# Fitting a minibinder to a DUF1805 protein

How can a small helical protein cover a patch of greasy side chains while also accommodating the charges around it? That was the problem posed by this site on a DUF1805 domain-containing protein from Paenibacillus. Its strands offered methionine, valine and leucine, while nearby helices and loops mixed leucine with aspartate and arginine. Burying nonpolar surface generally favors association, but burying a charge without a partner is costly.

All structures and binding outcomes described here were computed, and none was measured.

Target sequence: MMQMVPYILDNGKTVIGVEVKLPKTTLLVWMTDKGYIMCGALDVELLNRDLAERGILAGRAVGVRTLEQLMEAPLESVTTHAEQIGIHVGMSGKDALLLLS

Starting sequence of the 92-residue minibinder: MKKLSPEKLEEIAEKMLDEGDKSFLEQYPDDPDLKELIEFVYELLEEAKSQEDPELKKSLYELAAVILLNFFRKKGFEDEDFYKKYIKALKQ

This is the structural model for those sequences.
Amino acid sequence: MMQMVPYILDNGKTVIGVEVKLPKTTLLVWMTDKGYIMCGALDVELLNRDLAERGILAGRAVGVRTLEQLMEAPLESVTTHAEQIGIHVGMSGKDALLLLS
Amino acid sequence: MKKLSPEKLEEIAEKMLDEGDKSFLEQYPDDPDLKELIEFVYELLEEAKSQEDPELKKSLYELAAVILLNFFRKKGFEDEDFYKKYIKALKQ
């Protein structure tokens, strides 16, 4: 089951939450027009190794089960391009989304 | 990142979904996680088509392609030709 949820950040910008409940897992993403943060299903090393030319701005957090948890959790890994705009490991999802918005 | 238009990313993601659907139905005809994921990606692509913001469309199409690549790789699929083909397409 897919749900899409708008959220208004402190800077007034809207980001889109995507939640997909599967039988054994839940896919979670917060989307912006510049990039996204995602649950542990995101393979950040694939993005950095094989898709570096795309310049993808992304990060992941592990151990999250809800969009709220993903918004608040510290990022466990981020793409190289996300680091270039100030997004770093340990940053909350909300703070990363502010930089992406 | 700036070489692929939203229309080209849509084309890539739709081809990935169509080829992945066919390939995985042959290998995993009764996998409920796979079936639901494929249906989700179809819905995600339709939502991306309805968006007016071209940068949001690009992000949604790119996400759909990345989700399919990540899922196929995590399943340990022997379809390296599929993976290599679509990595190449997404790079140009």

In the starting model, binder helix 2 lay against the target's strands, with binder F40 on target M2, V18 and V20. Helix 3 set binder L60 and L63 against target M31, and paired binder E62 and R73 with target R54 and D43, respectively. Helix 4 met target L46, D50 and L51.

Each step introduced mutations into the baseline, the best design up to that point. Mutations always refer to the binder.

## Step 1: L9Y and K74H

For the binder carrying L9Y and K74H, predicted association was disfavored relative to the baseline. Binder L9, in helix 1, had only grazed target R54, and binder K74, in helix 3, had grazed target A41. The variant could not be placed reliably, and such faint starting contacts did not explain the loss. The baseline stayed.

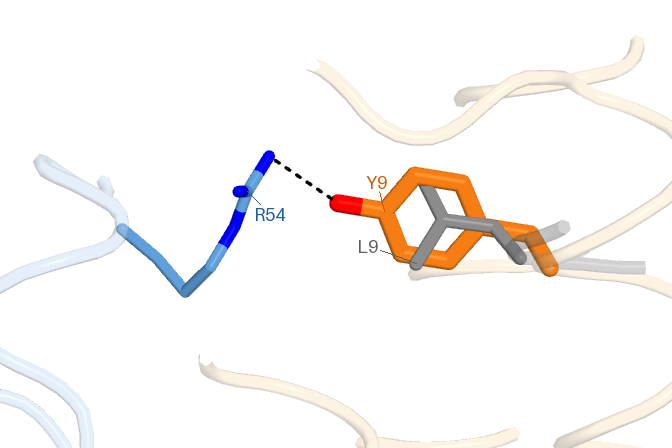
L9Y near target R54, with the old side chain gray, the new one orange and target residues blue. These views use one predicted model apiece and draw its polar contacts as dashes; the text counts only contacts that most of the models share.

## Step 2: L4F, L9A and E36D

When L4F, L9A and E36D were introduced, the complex was predicted to be weaker. Binder L4, in a loop, had rested on target R54, near L9. Binder E36, in helix 2, had touched target L22 and hydrogen-bonded to the backbone of target M1. A shorter aspartate might not reach that backbone, but no dependable pose emerged to test the idea. All three mutations were dropped.

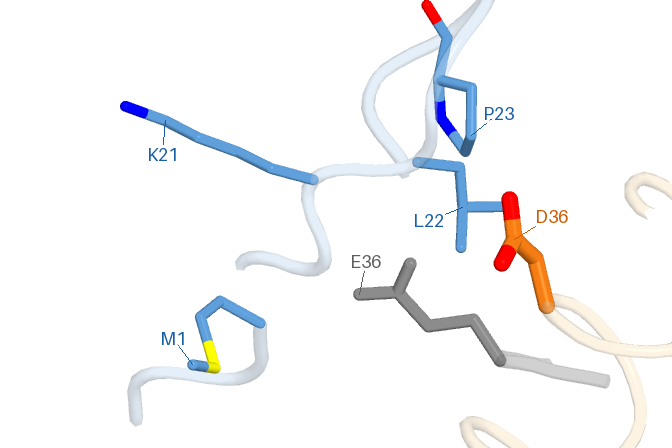
E36D with target M1, K21, L22 and P23, the variant overlaid on the earlier design's pose.

## Step 3: L9I, E36R and L69V

For the variant with L9I, E36R and L69V, the interface was predicted to bind worse. Binder L9 and L69 (helix 3) had only brushed target R54 and L51, respectively. Arginine reversed the charge at binder position 36 and could not accept a hydrogen bond as glutamate had. Both replacements of E36 may thus have disturbed its link to target M1, though the pose was again uncertain and other mutations were involved. The baseline was kept.

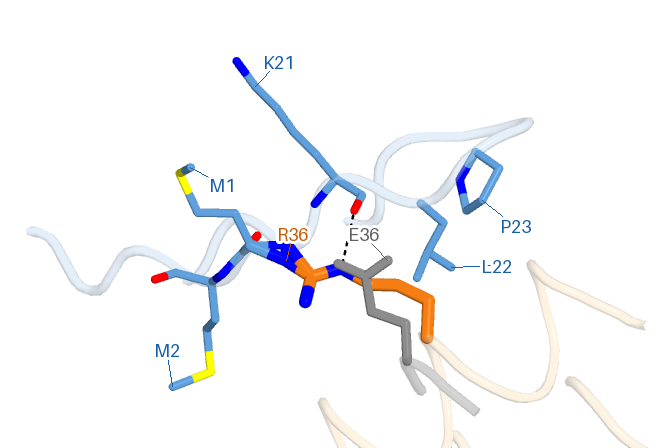
E36R with target M1, M2, K21, L22 and P23.

## Step 4: E55D and Q92R

The predicted effect of E55D and Q92R on binding was neutral. At the start of helix 3, binder E55 had skimmed target D33, and D55 placed a like charge close to it. Terminal Q92 had brushed target R54, whereas R92 found no lasting partner. Binder K58 also came near target R54, another like-charge pairing. These peripheral repulsions were perhaps softened by water. Neither mutation was adopted.

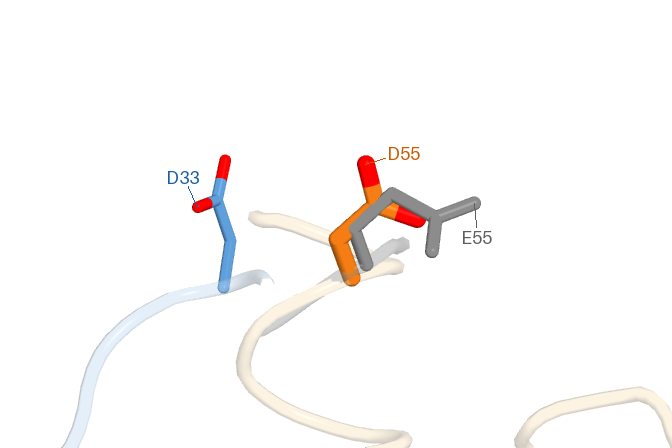
E55D beside target D33.

## Step 5: E47Q and E62L

With E47Q and E62L, predicted binding went down. Binder E47, in helix 2, had lain against target M4. Binder E62, in helix 3, had formed a salt bridge with target R54 while touching target I56. Leucine could preserve nonpolar contact but not the charge pair, a plausible cost. With no trustworthy pose and two acids removed together, the cause remained open. The baseline stood.

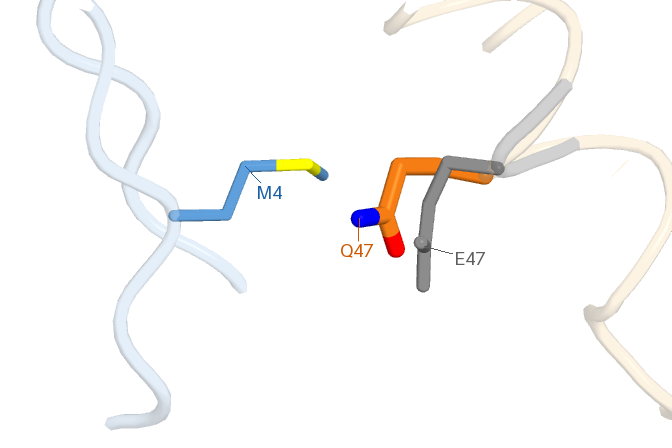
E47Q beside target M4.

## Step 6: L44F, S59K and N70S

With L44F, S59K and N70S in the binder, predicted binding improved. In helix 2, binder L44 had lacked a consistent partner, but F44 reached target M2, whose flexible sulfur-containing side chain suits an aromatic ring. In helix 3, K59 kept serine's hydrogen bond to the backbone of target D33 and added packing against that residue and target M31. Binder N70 had only skirted the target, whereas S70 nestled against target D43 and hydrogen-bonded to its backbone.

Elsewhere, binder R73 gained contact with target L46, binder D53 was no longer close to the like charge of target D33, and binder L63 lost target M31. Broader packing probably helped, though no mutation could be credited alone. All three entered the baseline.

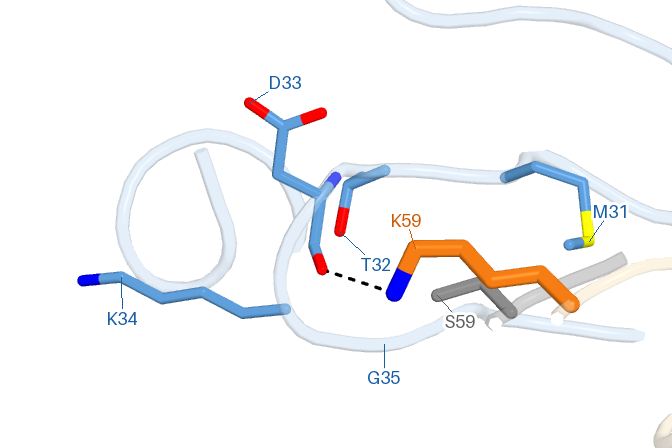
S59K with target M31, T32, D33, K34 and G35.

## Step 7: D33E and K58A

For the binder carrying D33E and K58A, predicted association was on par with the baseline. Binder D33, in helix 2, had grazed target K24, while E33 held no persistent contact. Neither lysine nor alanine at binder position 58, in helix 3, engaged the target steadily. A salt bridge appeared between binder E78 and target R49 without any net benefit, so the baseline was unchanged.

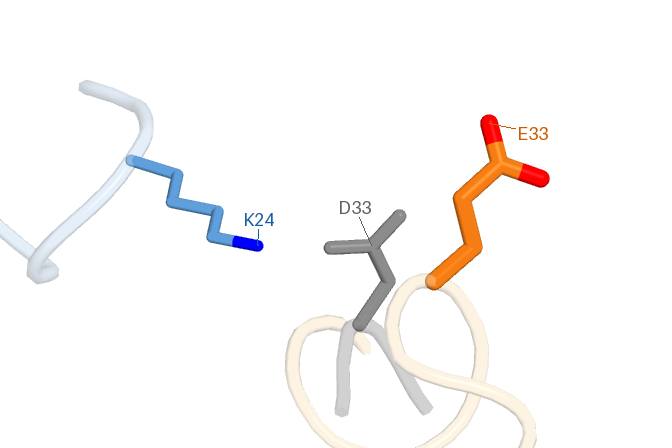
Binder D33E near target K24.

## Step 8: K59I and S70I

When K59I and S70I were introduced, the modelled complex was tighter. Binder I59 gave up lysine's backbone hydrogen bond and its contact with target M31, settling against target D33 and K34. Binder I70 likewise lost serine's hydrogen bond, but covered target L42 as well as D43. Binder R73 left target L46, and binder D53 again approached target D33.

Even charged residues have nonpolar carbons that isoleucine can cover, and here the packing may have outweighed the lost hydrogen bonds. Both mutations were carried forward, their separate contributions unknown.

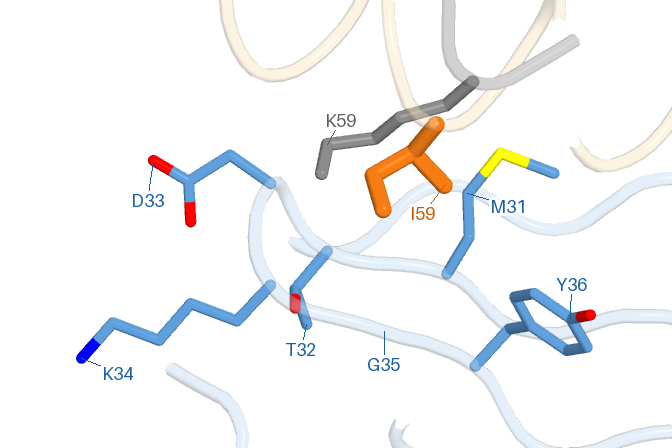
K59I with target M31, T32, D33, K34, G35 and Y36.

## Step 9: F44M and E62F

The variant with F44M and E62F was predicted to bind far worse. In the baseline, binder F44 spanned target M2, V18 and M31, and binder E62 still paired with target R54. Methionine removed the rigid ring, and phenylalanine removed the charge. No reliable pose was found, but this second loss involving a nonpolar residue at position 62 was consistent with a need for the salt bridge. Both mutations were discarded.

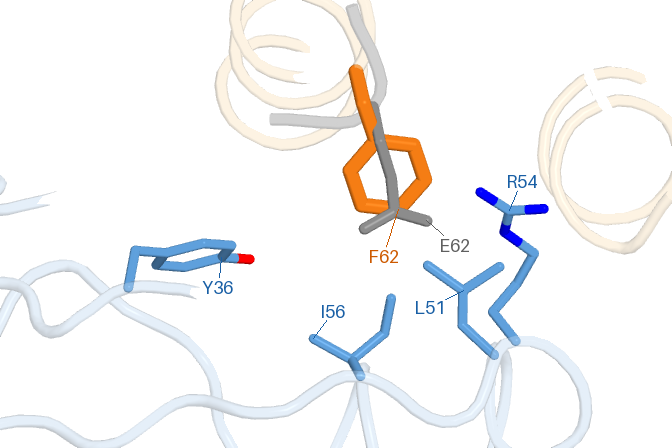
E62F with target Y36, L51, R54 and I56.

## Step 10: M1W and L90S

The predicted effect of M1W and L90S on binding was a large reduction. The binder's terminal M1 had only flanked target E53 and R54. Binder L90, in helix 4, had covered target L51 and made a backbone hydrogen bond to target R54. Serine may have left that leucine uncovered, or tryptophan may have crowded the edge; the pose was too uncertain to tell. The baseline was retained.

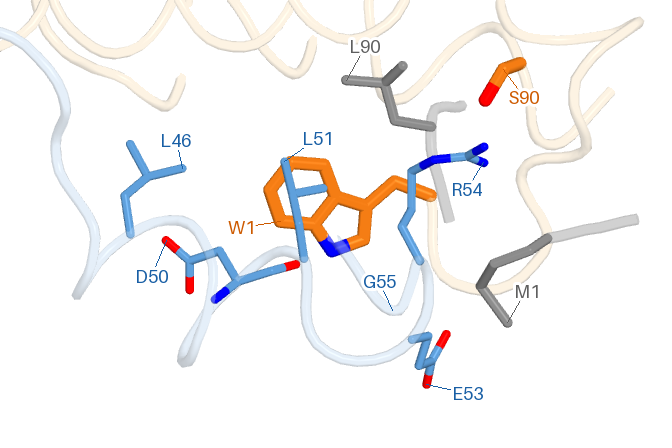
M1W and L90S with target L46, D50, L51, E53, R54 and G55, the variant overlaid on the earlier design's pose.

## Step 11: E47Q and V66L

With E47Q and V66L, predicted binding fell sharply. Binder Q47 still touched target M4, and L66, in helix 3, met target L47 as valine had. The only contact lost was between binder I59 and target K34, which hardly explained so large a drop. Leucine might have crowded a snug site, but E47Q had now appeared in two weaker variants and was also suspect. Neither was kept.

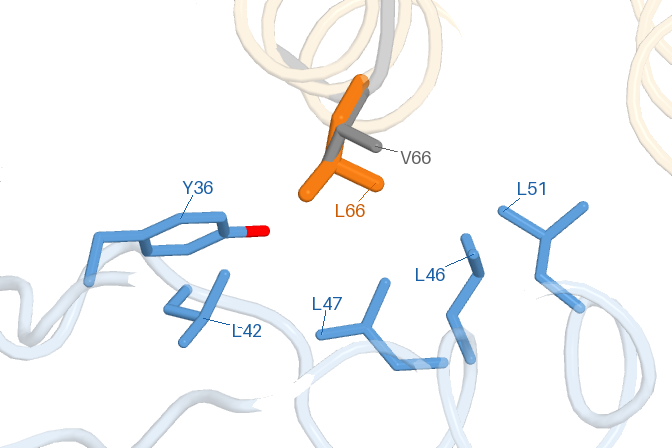
V66L with target Y36, L42, L46, L47 and L51.

## Step 12: L9A, E43D and Y83W

With L9A, E43D and Y83W in the binder, predicted binding worsened greatly. Binder L9 still only grazed target R54, and binder E43, in helix 2, had leaned on target M2. Binder Y83, in helix 4, had lain against target L46 and D50, hydrogen-bonding to the latter. Aspartate offered less reach, and tryptophan lacked tyrosine's hydroxyl.

The variant had no dependable pose. Every variant altering L9 had fared worse, possibly through effects on the binder's own fold, but L9 was never changed alone. The baseline stayed.

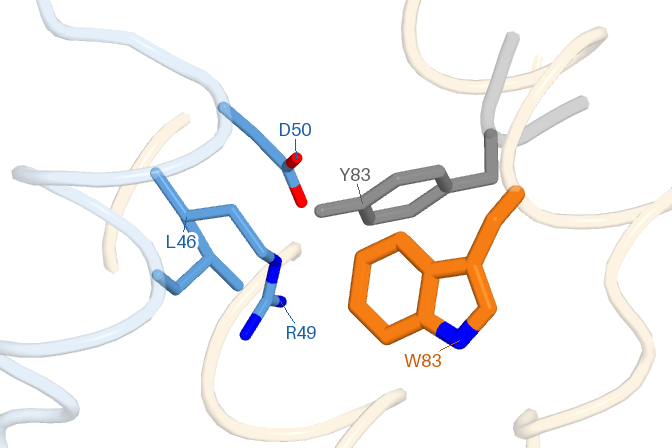
Y83W with target L46, R49 and D50, the variant overlaid on the earlier design's pose.

## Step 13: M1S and L60M

For the binder carrying M1S and L60M, predicted association was strongly favored over the baseline. Binder S1 brushed target E53 and R54 as methionine had, and M60, in helix 3, kept leucine's contact with target M31. Binder D33 gained contact with target L22.

These modest changes did not account for the size of the gain. Unbranched methionine may have fitted the strand surface more closely, although its effect was not separated from that of M1S. Both mutations joined the baseline.

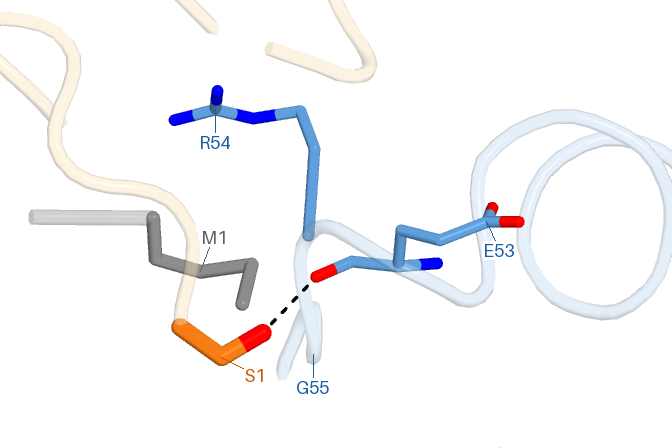
M1S near target E53, R54 and G55.

## Step 14: K3E, E55K and L90F

When K3E, E55K and L90F were introduced, the complex was predicted to be weaker. Binder K3, in the opening loop, had no regular partner, while E3 grazed target R54. Binder K55 rested on target D33, which glutamate had only skimmed, but formed no salt bridge. Binder F90 touched target L51 and R54 without leucine's backbone hydrogen bond.

Binder L4 gained target R54, and binder L56 lost target D33. Apparently complementary charges thus brought no net reward, and the larger ring may have disturbed the fit of helix 4. The mutations were set aside.

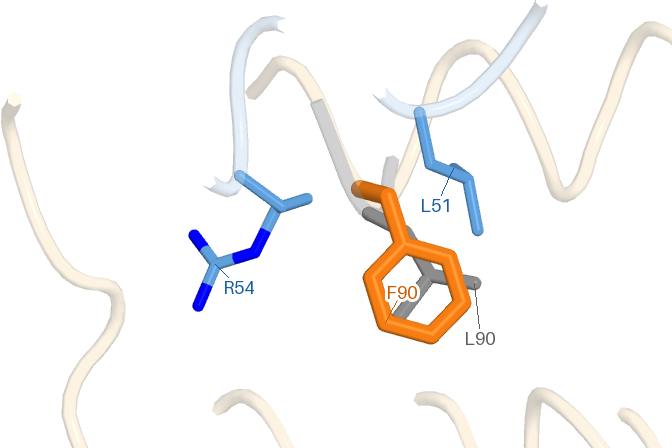
L90F with target L51 and R54.

## Step 15: I67F and R73M

The variant with I67F and R73M, both in helix 3, was predicted to bind far worse. Binder I67 had touched target M38, whereas F67 met target V18, V20, L27 and V29. Binder R73 had paired with target D43 and touched target L46; M73 spread over target L42, D43, L46 and L47 without the salt bridge.

The whole pose shifted. Binder K3 and D33 gained hydrogen bonds to the backbone of target D33 and T25, respectively, while binder F44 left target M31 and binder E47 left target M4. The added nonpolar contact may have come at the price of a charge anchor and the established fit. The baseline was kept.

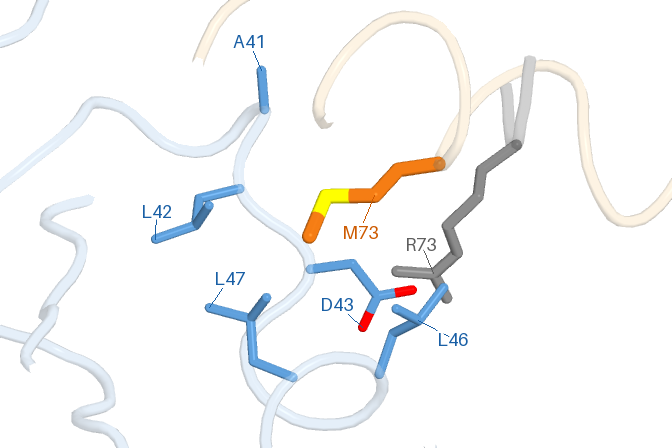
R73M with target A41, L42, D43, L46 and L47, the old binder overlaid on the new pose.

## Step 16: S1H, D33E and I59T

The predicted effect of S1H, D33E and I59T on binding was neutral. Binder H1 lost serine's faint contacts. Binder E33 kept target L22 and K24, including the backbone hydrogen bond to K24, and added target P23, but lost the hydrogen bond to target T25.

Binder T59 exchanged packing on target D33 and K34 for target M31, kept target Y36, and restored the hydrogen bond to the backbone of target D33. Binder L63 regained target M31. Threonine, branched like isoleucine but partly polar, seemed to offer an even trade. The baseline did not change.

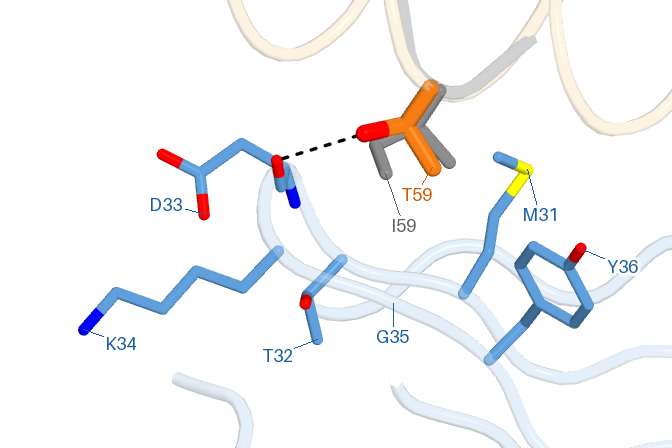
I59T with target M31, T32, D33, K34, G35 and Y36.

## Step 17: M60H and L63N

With M60H and L63N, predicted binding dropped steeply. Binder M60 had covered target M31, and binder L63, a helical turn away, had covered target V29 and Y36. No credible pose was obtained. Polar side chains would probably have shed water here without finding enough hydrogen-bond partners in return. Both mutations were rejected.

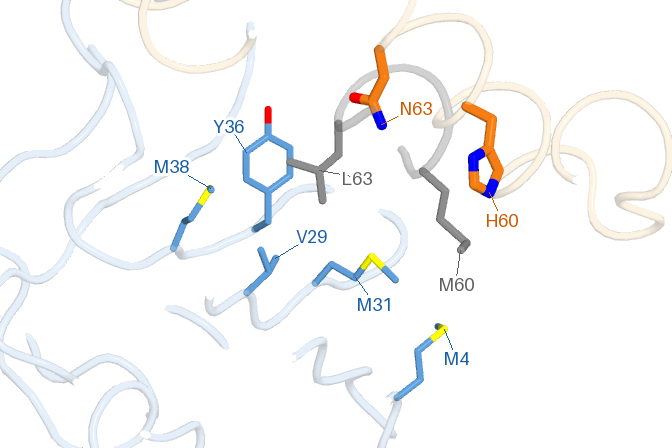
L63N and M60H with target M4, V29, M31, Y36 and M38, the variant overlaid on the earlier design's pose.

## The resulting design

The best design came from step 13 and carried M1S, L44F, S59I, L60M and N70I. Its interface was modelled with confidence, and it was predicted to bind far better than the starting design.

Final sequence: SKKLSPEKLEEIAEKMLDEGDKSFLEQYPDDPDLKELIEFVYEFLEEAKSQEDPELKKIMYELAAVILLIFFRKKGFEDEDFYKKYIKALKQ

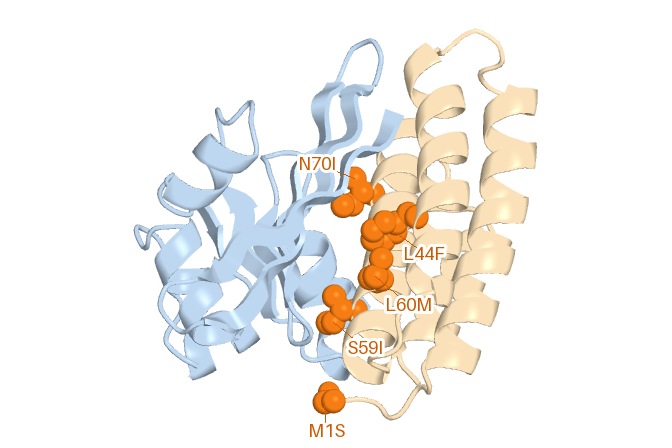
The whole final complex, with the target pale blue, the binder pale orange and side chains differing from the start shown as orange spheres.

## What this target wants from a binder

The predictions favored a nonpolar center over the target's strands: aromatic binder F40 and F44 over target M2, V20 and M31, with binder M60, L63, I67 and F71 covering target M31, V29, Y36, M38 and L27. Compact aliphatic side chains suited the neighboring surface, with binder V66, I70 and L90 on target L47, L42 and L51, respectively. Binder position 59 accommodated isoleucine or threonine beside target D33 and Y36.

At the rim, the predictions favored keeping an acid at binder position 62 for target R54 and arginine at 73 for target D43. Binder position 33 tolerated either acid, and position 1 tolerated serine or histidine.

The modelled outcomes argued against polar residues at binder positions 60 and 63, added bulk at 66 and 67, replacing L90, and removing either salt bridge. They also suggested caution with binder L9, E36, E47 and Y83. Because mutations always came in groups, each of these preferences remained an inference about a single position drawn from combined changes.